# Antibody substitutions against an archaeal ABM domain-containing protein

The target was an ABM domain-containing protein from a Candidatus Bathyarchaeota archaeon.

Target sequence: MFIVVYHYKVPPEKAREYVLLERRAMEICLEHGCLGIELYRDAEDPSHWMEIERFRDEEHYLKVREAVEGDERMKRLYEEFANLIDVERCEAEKRIYLRML

Starting antibody Fv, numbered sequentially along each chain: VH: DVQLQESGPSLVKPSQTLSLTCSVTGDSVTSNEQSWIRKFPGNRLEYMGYVDLYGMRHYNPSLKSRISITRDTSKNQYYLDLNSVTTEDTATYYCANNRVHYWGQGTLVTVSA VL: DIVLTQSPATLSVTPGNSVSLSCRASQSVLKLLHWYQQKSHESPRLLIKAGKTLESGIPSRFSGSGSGTDFTLSINSVETEDFGMYFCQQDSGSHYTFGGGTKLEIK

A model of the two together, with the target as the first chain:
């Protein structure tokens, strides 16, 4: 099990729109073989989010990432995400974890 | 098909903001992850940061207090601002796709009084 | 930061011979290590992605191996067009880093 964890900020007033876009993106990622995507918001800071993406291994992650990035439906979604997020200049951090148990 | 080209000043004074433009042709700036990389004298490369496909910024921690990467989708450009520069910021600056299919030609920026 | 240490710093080779370039990471980067070539007066170009995958249009004399902390770029039968700088880069950590480079030169 190989997971990619993102920590990032989304303004609370944009949370509903962001979730709708994420739901559409998640469906496409699952179609390409992603094992699961979970989206969480910090219980105390409503602007802080954590996203967990699950894969079998590194090779699977790289294959799914390439397939998703080439999907025409995702290209349109990237424009919608950018229109929502770019003006906010939100920062993100990415970290990869391996399952130990 | 995709081309990137850096533009901006070649000389910046210490304490000023270094501002560069990357012009993208052959694809949309929202279709790729857009990054800035610099090469110091002596051939050391530093990954400065990138904007991912969702519009989120990922900055080098050593630059996080001084760096800003922005985009203008109507001009198909993205930008680097590096605040409070010193002579140690003298480098060749490249814009690139995050998966590095294409790099710009690079632009030398000298920071000197 | 994940430090990538490339060795040797300079490698002199006669065309036709084979060489290996080393990249060692200060902590595991799994297979998320990439190799770039930069010739004189050119921008860097990607050779090998994810430790071993040859990029489209790159000659088959180039190959990559390794995982975790130890990675090798091999050039079978070096050609005169192969001389230049070689860099490794990782995208496993929270922030991406490059190695210091290996200069491949004639003789």
């Amino acid at each position: 099990m190989f997971i990619v964890v993102y920590h990032y900020k989304v303004p609370p007033e944009k949370a509903r729109e962001y979730v709708l876009l994420e739901r559409r993106a998640m469906e496409i990622c699952l179609e390409h073989g992603c094992l699961g995507i979970e989206l969480y918001r910090d219980a105390e800071d409503p602007s802080h989010w954590m996203e967990i993406e699950r894969f079998r291994d590194e090779e699977h992650y790289l294959k799914v990432r390439e397939a998703v990035e080439g999907d025409e439906r995702m290209k349109r979604l990237y424009e919608e995400f950018a229109n929502l997020i770019d003006v906010e200049r939100c920062e993100a951090e990415k970290r990869i974890y391996l399952r130990m148990l | 098909d995709v081309q990137l080209q850096e533009s901006g000043p070649s000389l910046v004074k210490p304490s000023q903001t270094l501002s560069l433009t990357c012009s993208v042709t052959g694809d949309s700036v929202t279709s790729n992850e857009q990054s800035w990389i610099r090469k110091f004298p002596g051939n050391r490369l530093e990954y400065m940061g990138y904007v991912d496909l969702y519009g989120m910024r990922h900055y080098n921690p050593s630059l996080k207090s001084r760096i800003s990467i922005t985009r203008d989708t109507s001009k198909n450009q993205y930008y680097l601002d590096l605040n409070s520069v010193t002579t140690e910021d003298t480098a060749t600056y490249y814009c690139a796709n995050n998966r590095v299919h294409y790099w710009g030609q690079g632009t030398l920026v000298t920071v000197s009084a | 930061d994940i430090v990538l240490t490339q060795s040797p710093a300079t490698l002199s080779v006669t065309p036709g011979n084979s060489v290996s370039l080393s990249c060692r990471a200060s902590q595991s980067v799994l297979k998320l290590l990439h190799w770039y070539q930069q010739k004189s007066h050119e921008s860097p170009r990607l050779l090998i992605k994810a430790g071993k995958t040859l990029e489209s249009g790159i000659p088959s004399r180039f190959s990559g191996s390794g995982s975790g902390t130890d990675f090798t770029l091999s050039i079978n039968s070096v050609e005169t067009e192969d001389f230049g700088m070689y860099f490794c880069q990782q995208d496993s950590g929270s922030h991406y880093t490059f190695g210091g480079g290996t200069k491949l030169e004639i003789k």

Every structure here was computed, and every statement about binding is a prediction drawn from those structures, never a measurement.

## Heavy Y54→M/Y59→L

We began in CDR-H2, where heavy Y54 lay against the target's helical Y78 and F81, and Y59 against E91. Predicted affinity decreased sharply from the starting design, our reference. M54 kept both aromatic neighbours, but L59 hardly reached E91, and heavy R57 lost its salt bridge to target D86. Smaller side chains may have supported the loop less well.

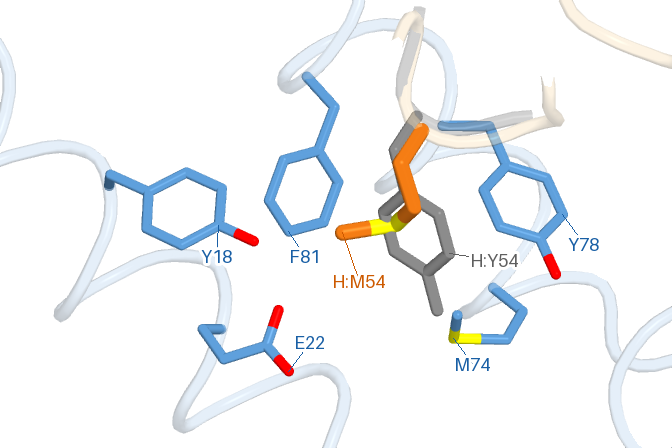
Heavy Y54→M near target Y78 and F81, with the old side chain gray, the new one orange and target residues blue. Dashes in these pictures mark polar contacts in a single prediction; the text follows the consensus of the predictions, so the two can differ.

## Heavy L53→V, light L30→N/L32→K/D91→R

Heavy L53 touched target E69 and Y78. In CDR-L1, light L30 touched F2 and L98, and L32 touched E58 and L62; light D91 only grazed R65 and K94. The modelled interaction got much weaker. This mutant could not be placed reliably, so its contacts are unknown, though polar replacements plausibly suited the leucines' hydrophobic neighbours poorly.

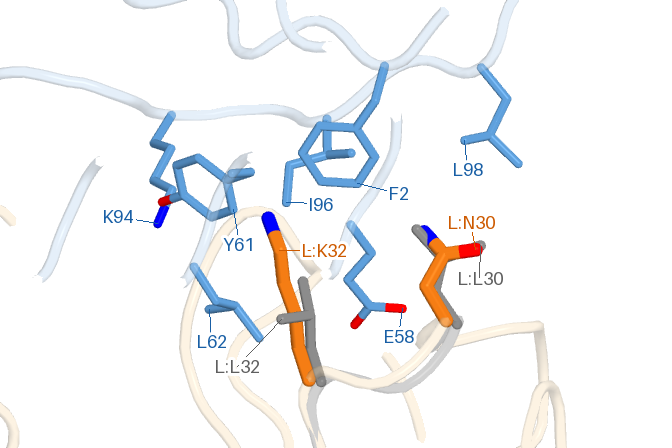
Light L30→N/L32→K, overlaid on the reference pose, near target F2, E58, L62 and L98.

## Heavy L53→F/R99→N, light A50→S/S92→Y

Alongside L53, this mutant changed heavy R99 in CDR-H3, which paired with target E69 despite lying near the positive R65. Light A50 and S92 merely brushed L62 and I96. Predicted binding was greatly reduced. F53 kept leucine's partners, S50 stayed peripheral and Y92 settled against I96, but neutral N99 gave up the salt bridge, a likely part of the cost.

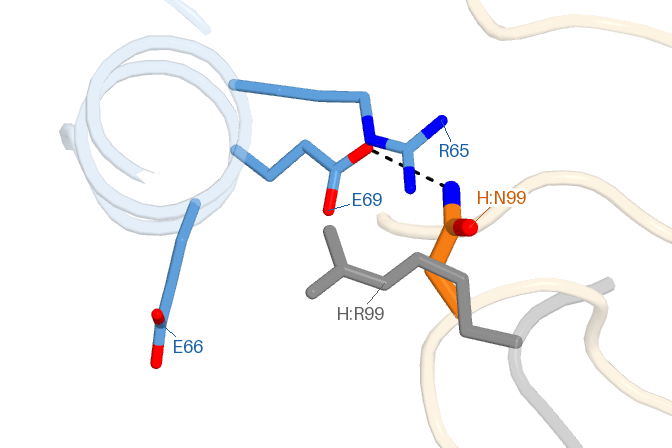
Heavy R99→N beside target R65 and E69.

## Heavy Y54→K, light K31→S/G93→N

Heavy Y54 still rested on target Y78 and F81. Light K31 contacted E58, with a backbone hydrogen bond, and G93 skimmed K94. Predicted affinity increased greatly, and this mutant became the reference.

K54 kept the aromatic packing while adding salt bridges to E22 and E51 and a hydrogen bond to Y18. Lysine seems suited to this pocket, with a hydrocarbon stem for the rings and a charged tip for the acids; methionine had offered only the stem. Credit is shared, however: light S31 added a hydrogen bond to E58, and although N93 stayed marginal, neighbouring S94 gained backbone pairing with target K94.

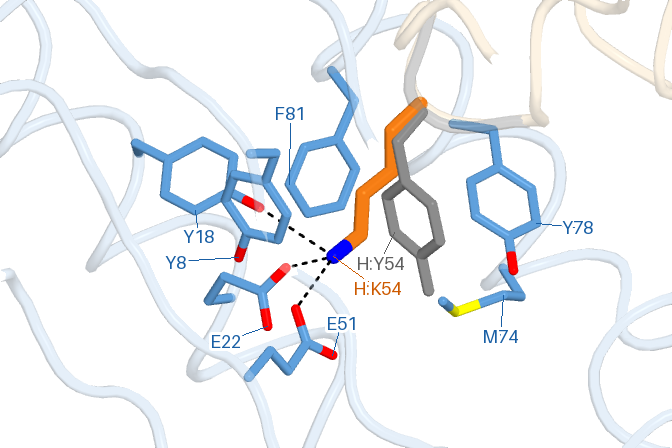
Heavy Y54→K among target Y18, E22, E51, Y78 and F81.

## Heavy R57→K/Y59→W, light L30→N

Heavy R57 formed a salt bridge with target D86, lay along R89 and E91, and paired its backbone with the strand at C90 and A92. Heavy Y59 touched E91, and light L30 touched F2 and L98. The mutant was expected to be a far weaker binder. K57 kept the backbone pairing but shifted toward V87 and E88, and heavy R71 also lost D86. W59 and N30 made only faint contact, so several losses probably added up.

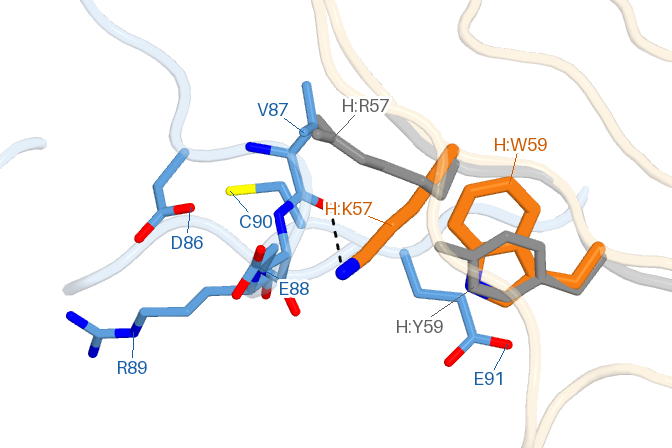
Heavy R57→K/Y59→W along target D86 through E91.

## Heavy R57→K/Y59→L, light L32→F

The same heavy positions, facing target D86 and E91, were changed with light L32, which touched L62 and hydrogen-bonded to E58 through backbone. Predicted binding was essentially unchanged. The D86 salt bridges vanished again, and L59 scarcely met E91. Light F32, though, spread across F2, E58, Y61, L62 and I96, possibly offsetting those losses. The reference stayed.

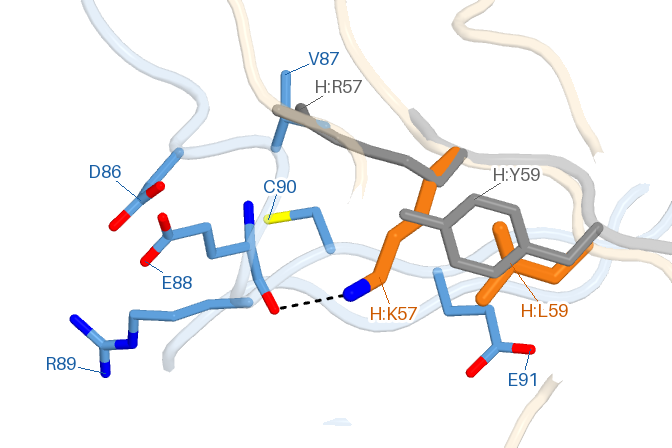
Heavy R57→K/Y59→L beside target D86, E88 and E91.

## Heavy T30→H/G55→R/H58→F

Heavy T30, in CDR-H1, touched target E79. G55 sat lightly by I85, D86 and C90, while H58 touched E93 and hydrogen-bonded to A92's backbone. The modelled interaction got much weaker. H30 bonded to E79, R55 reached A82, and F58 packed more widely but lost histidine's hydrogen bond. Meanwhile, heavy K54 lost its bond to Y18 and M56 left I85, suggesting that bulk between them disturbed the loop.

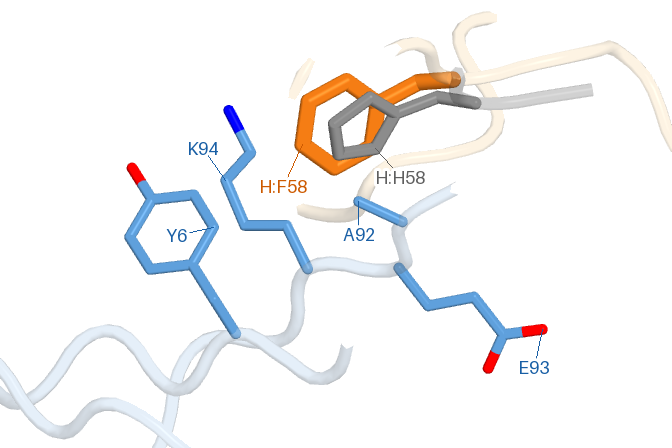
Heavy H58→F beside target Y6, A92, E93 and K94.

## Heavy G55→A/R57→K/Y59→R, light S94→A

These heavy residues faced the target's I85 to A92 stretch, while light S94, in CDR-L3, touched E93 and hydrogen-bonded to K94's backbone. Predicted affinity decreased. A55 met I85 and R59 formed a salt bridge with E91, but the D86 bridges disappeared and heavy K54 left Y78. Light A94 kept the backbone pairing without serine's extra hydrogen bond. The new charge pair apparently could not compensate.

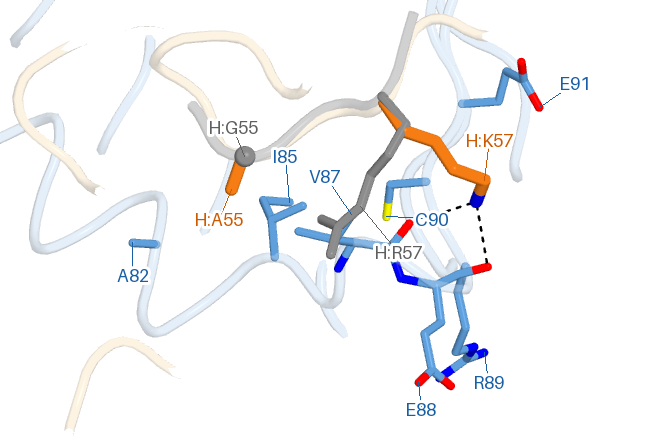
Heavy G55→A/R57→K near target I85, E88 and E91.

## Heavy G55→L/R57→H

Here the substitutions were confined to the glycine beside target I85 and the arginine bridging to D86. Predicted binding was strongly reduced. L55 reached A82 and V87, while H57 lost D86 and the backbone pairing with C90. Both heavy K54 and M56 lost their hold on Y18. Again, a larger residue at 55 may have displaced the loop.

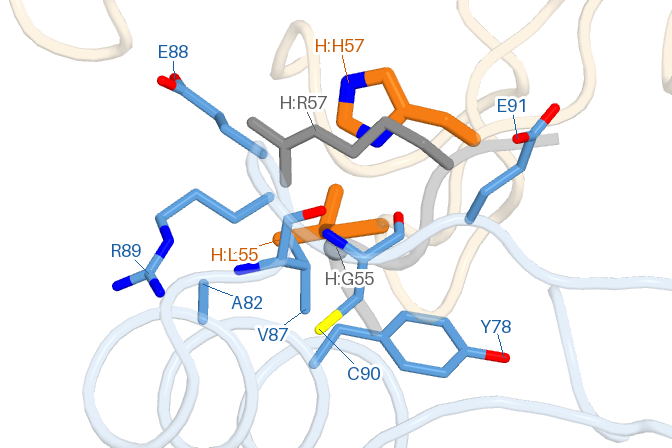
Heavy G55→L/R57→H near target A82, V87, E88 and C90.

## Heavy R57→G, light L30→V/L32→E/S94→A

Heavy R57 held target D86, the light leucines covered F2, L98 and L62, and light S94 bonded to K94. This mutant was expected to be a much weaker binder. G57 retained only backbone pairing, V30 traded its hydrophobic partners for E58, and A94 lost a hydrogen bond. E32 put negative charge near E58, probably adding repulsion to the lost packing.

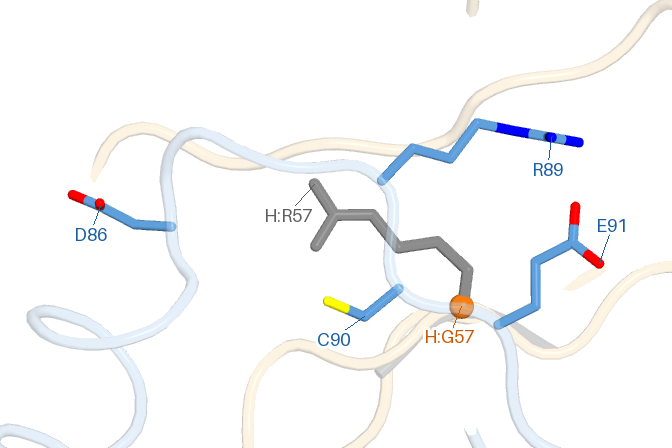
Heavy R57→G beside target D86, R89, C90 and E91.

## Heavy M56→F, light L32→F

Heavy M56 lay among target Y8, Y18, I85, C90 and A92, and light L32 against L62. The modelled interaction got stronger, making this the reference. F56 kept methionine's partners and added V10, while F32 again covered F2, E58, Y61, L62 and I96. Both rings probably filled largely hydrophobic sites more completely, although their contributions were not separated.

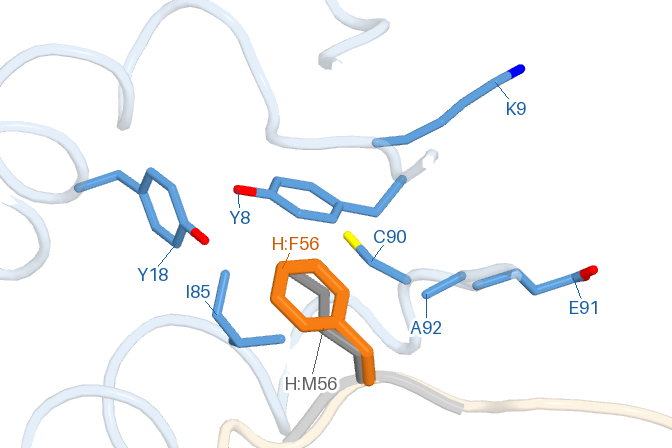
Heavy M56→F among target Y8, Y18, I85, C90 and A92.

## Heavy S31→H/D52→N/R57→T/H58→S

Heavy S31 and D52 had no consistent target partners. R57 still bridged to D86, and H58 contacted A92 and E93. Predicted affinity increased, and the mutant took over as the reference.

H31 reached the helix, touching K75 and hydrogen-bonding to E79. T57 gave up D86 but kept the strand pairing and added a hydrogen bond to C90's backbone; threonine's branched shape commonly suits strands. N52 remained without a steady partner, and S58 only grazed A92. The new hydrogen bonds may explain the gain, and arginine's salt bridge was evidently dispensable in this combination.

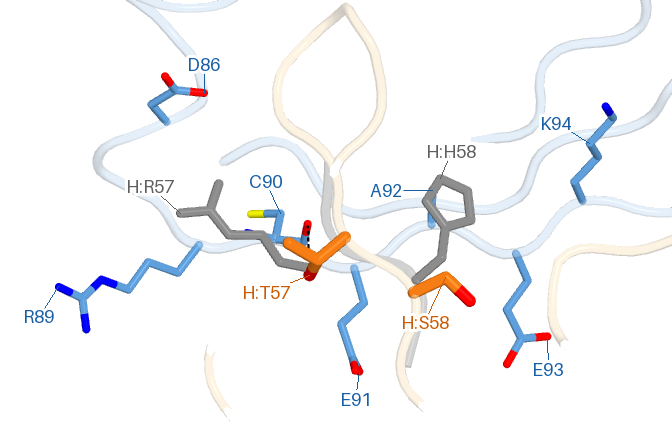
Heavy R57→T/H58→S along target C90, E91, A92 and E93.

## Heavy T30→F, light L30→R/S94→P

Heavy T30 now touched target Y78, light L30 still covered F2 and L98, and light S94 paired with K94. Predicted binding was reduced. F30 moved to E79 and A82, and R30 gained a salt bridge to E58 but lost F2. P94, lacking both an amide hydrogen and a hydroxyl, lost its hydrogen bonds to K94. Those losses likely outweighed the added salt bridge.

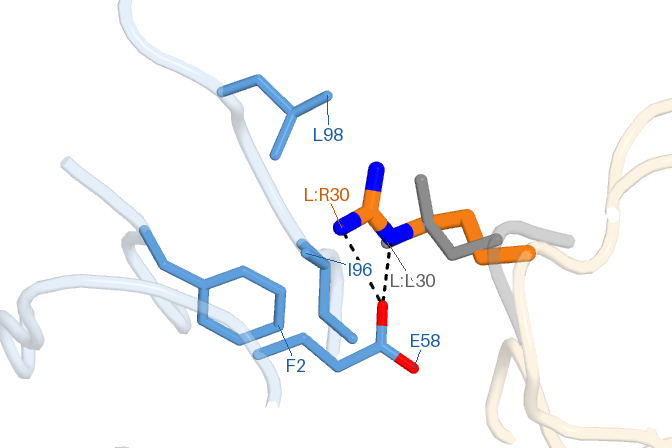
Light L30→R near target F2, E58 and L98.

## Heavy L53→Q/K54→R/T57→R

Heavy L53 touched target E69 and Y78, K54 occupied the acidic, aromatic pocket, and T57 bonded to the strand. Predicted affinity stayed about level, and the reference was retained. Q53 hydrogen-bonded to E69. R54 preserved the links to Y18, E22 and E51 but left Y78, suggesting that either positive residue can serve. R57 regained D86 while bringing its charge close to R89, perhaps an even trade.

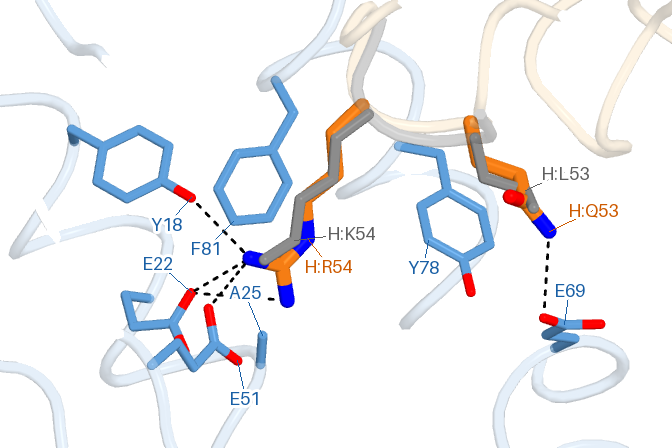
Heavy L53→Q/K54→R near target Y18, E22, E51, E69 and Y78.

## Heavy G55→L/Y59→W

Heavy G55 still made only slight contact around target I85, and Y59 rested on E91. The modelled interaction got far weaker. W59 kept E91, and L55 packed against F81, A82, I85 and V87. Yet heavy K54 lost Y18 and F81, and F56 lost I85. Leucine seems to have gained its contacts at its neighbours' expense.

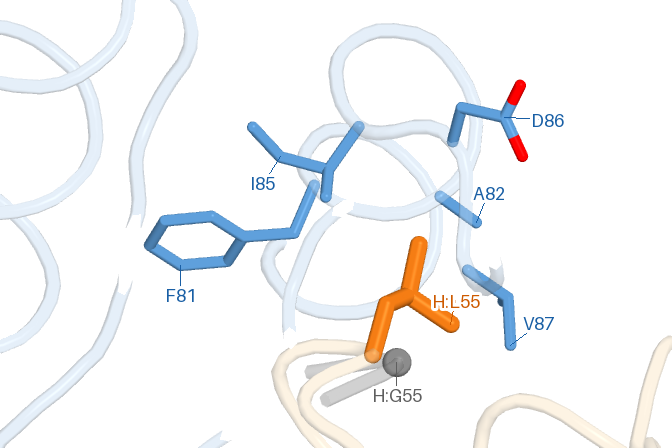
Heavy G55→L among target F81, A82, I85 and V87.

## Light S31→H/S94→E

Light S31 hydrogen-bonded to target E58, while S94 touched E93 and paired with K94. Predicted binding was about the same, so the reference stood. H31 kept the hydrogen bonds and added packing on E58. E94 still bonded to K94's backbone, but lost the backbone-to-backbone pairing and approached the negative E93. Small gains and losses may have cancelled.

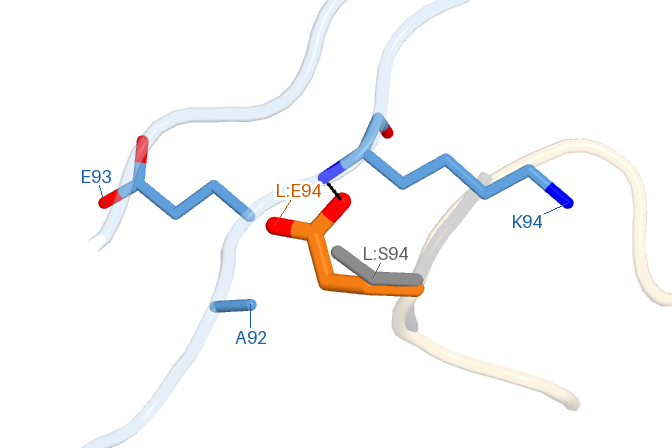
Light S94→E beside target A92, E93 and K94.

## The final design and the target's preferences

The best design carried heavy S31→H/D52→N/Y54→K/M56→F/R57→T/H58→S and light K31→S/L32→F/G93→N. It had a confidently modelled interface and was expected to be a far stronger binder than the starting antibody.

Final sequences: VH: DVQLQESGPSLVKPSQTLSLTCSVTGDSVTHNEQSWIRKFPGNRLEYMGYVNLKGFTSYNPSLKSRISITRDTSKNQYYLDLNSVTTEDTATYYCANNRVHYWGQGTLVTVSA VL: DIVLTQSPATLSVTPGNSVSLSCRASQSVLSFLHWYQQKSHESPRLLIKAGKTLESGIPSRFSGSGSGTDFTLSINSVETEDFGMYFCQQDSNSHYTFGGGTKLEIK

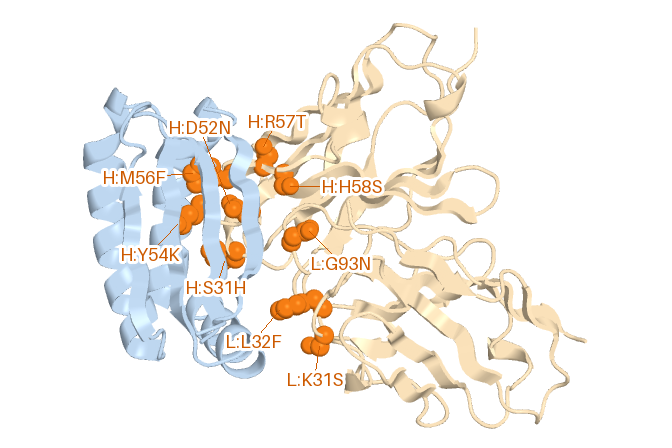
The final complex, with the target pale blue, the antibody pale orange and side chains that differ from the start as orange spheres.

Although substitutions always came in groups, the predictions favored a clear pattern in CDR-H2. Heavy 54 called for a long, positive side chain reaching past the aromatic rings to target E22 and E51, and heavy 56 for a phenylalanine among Y8, Y18 and I85. Between them, glycine was preferred: every mutant enlarging heavy 55 had lower predicted affinity. At heavy 57, threonine or arginine supported backbone pairing with C90 and A92, and no mutant replacing heavy Y59 came out ahead.

Around that core, the predictions favored heavy H31 bonding to E79 and heavy R99 pairing with E69. On the light chain, they favored hydrophobic L30 and F32 over the F2, L62 and L98 surface, a hydrogen-bonding residue at 31 for E58, and S94 against the strand at K94. They argued against charge at light 32, polar or shorter residues at light 30, proline at light 94, and any new contact that dislodges its neighbours.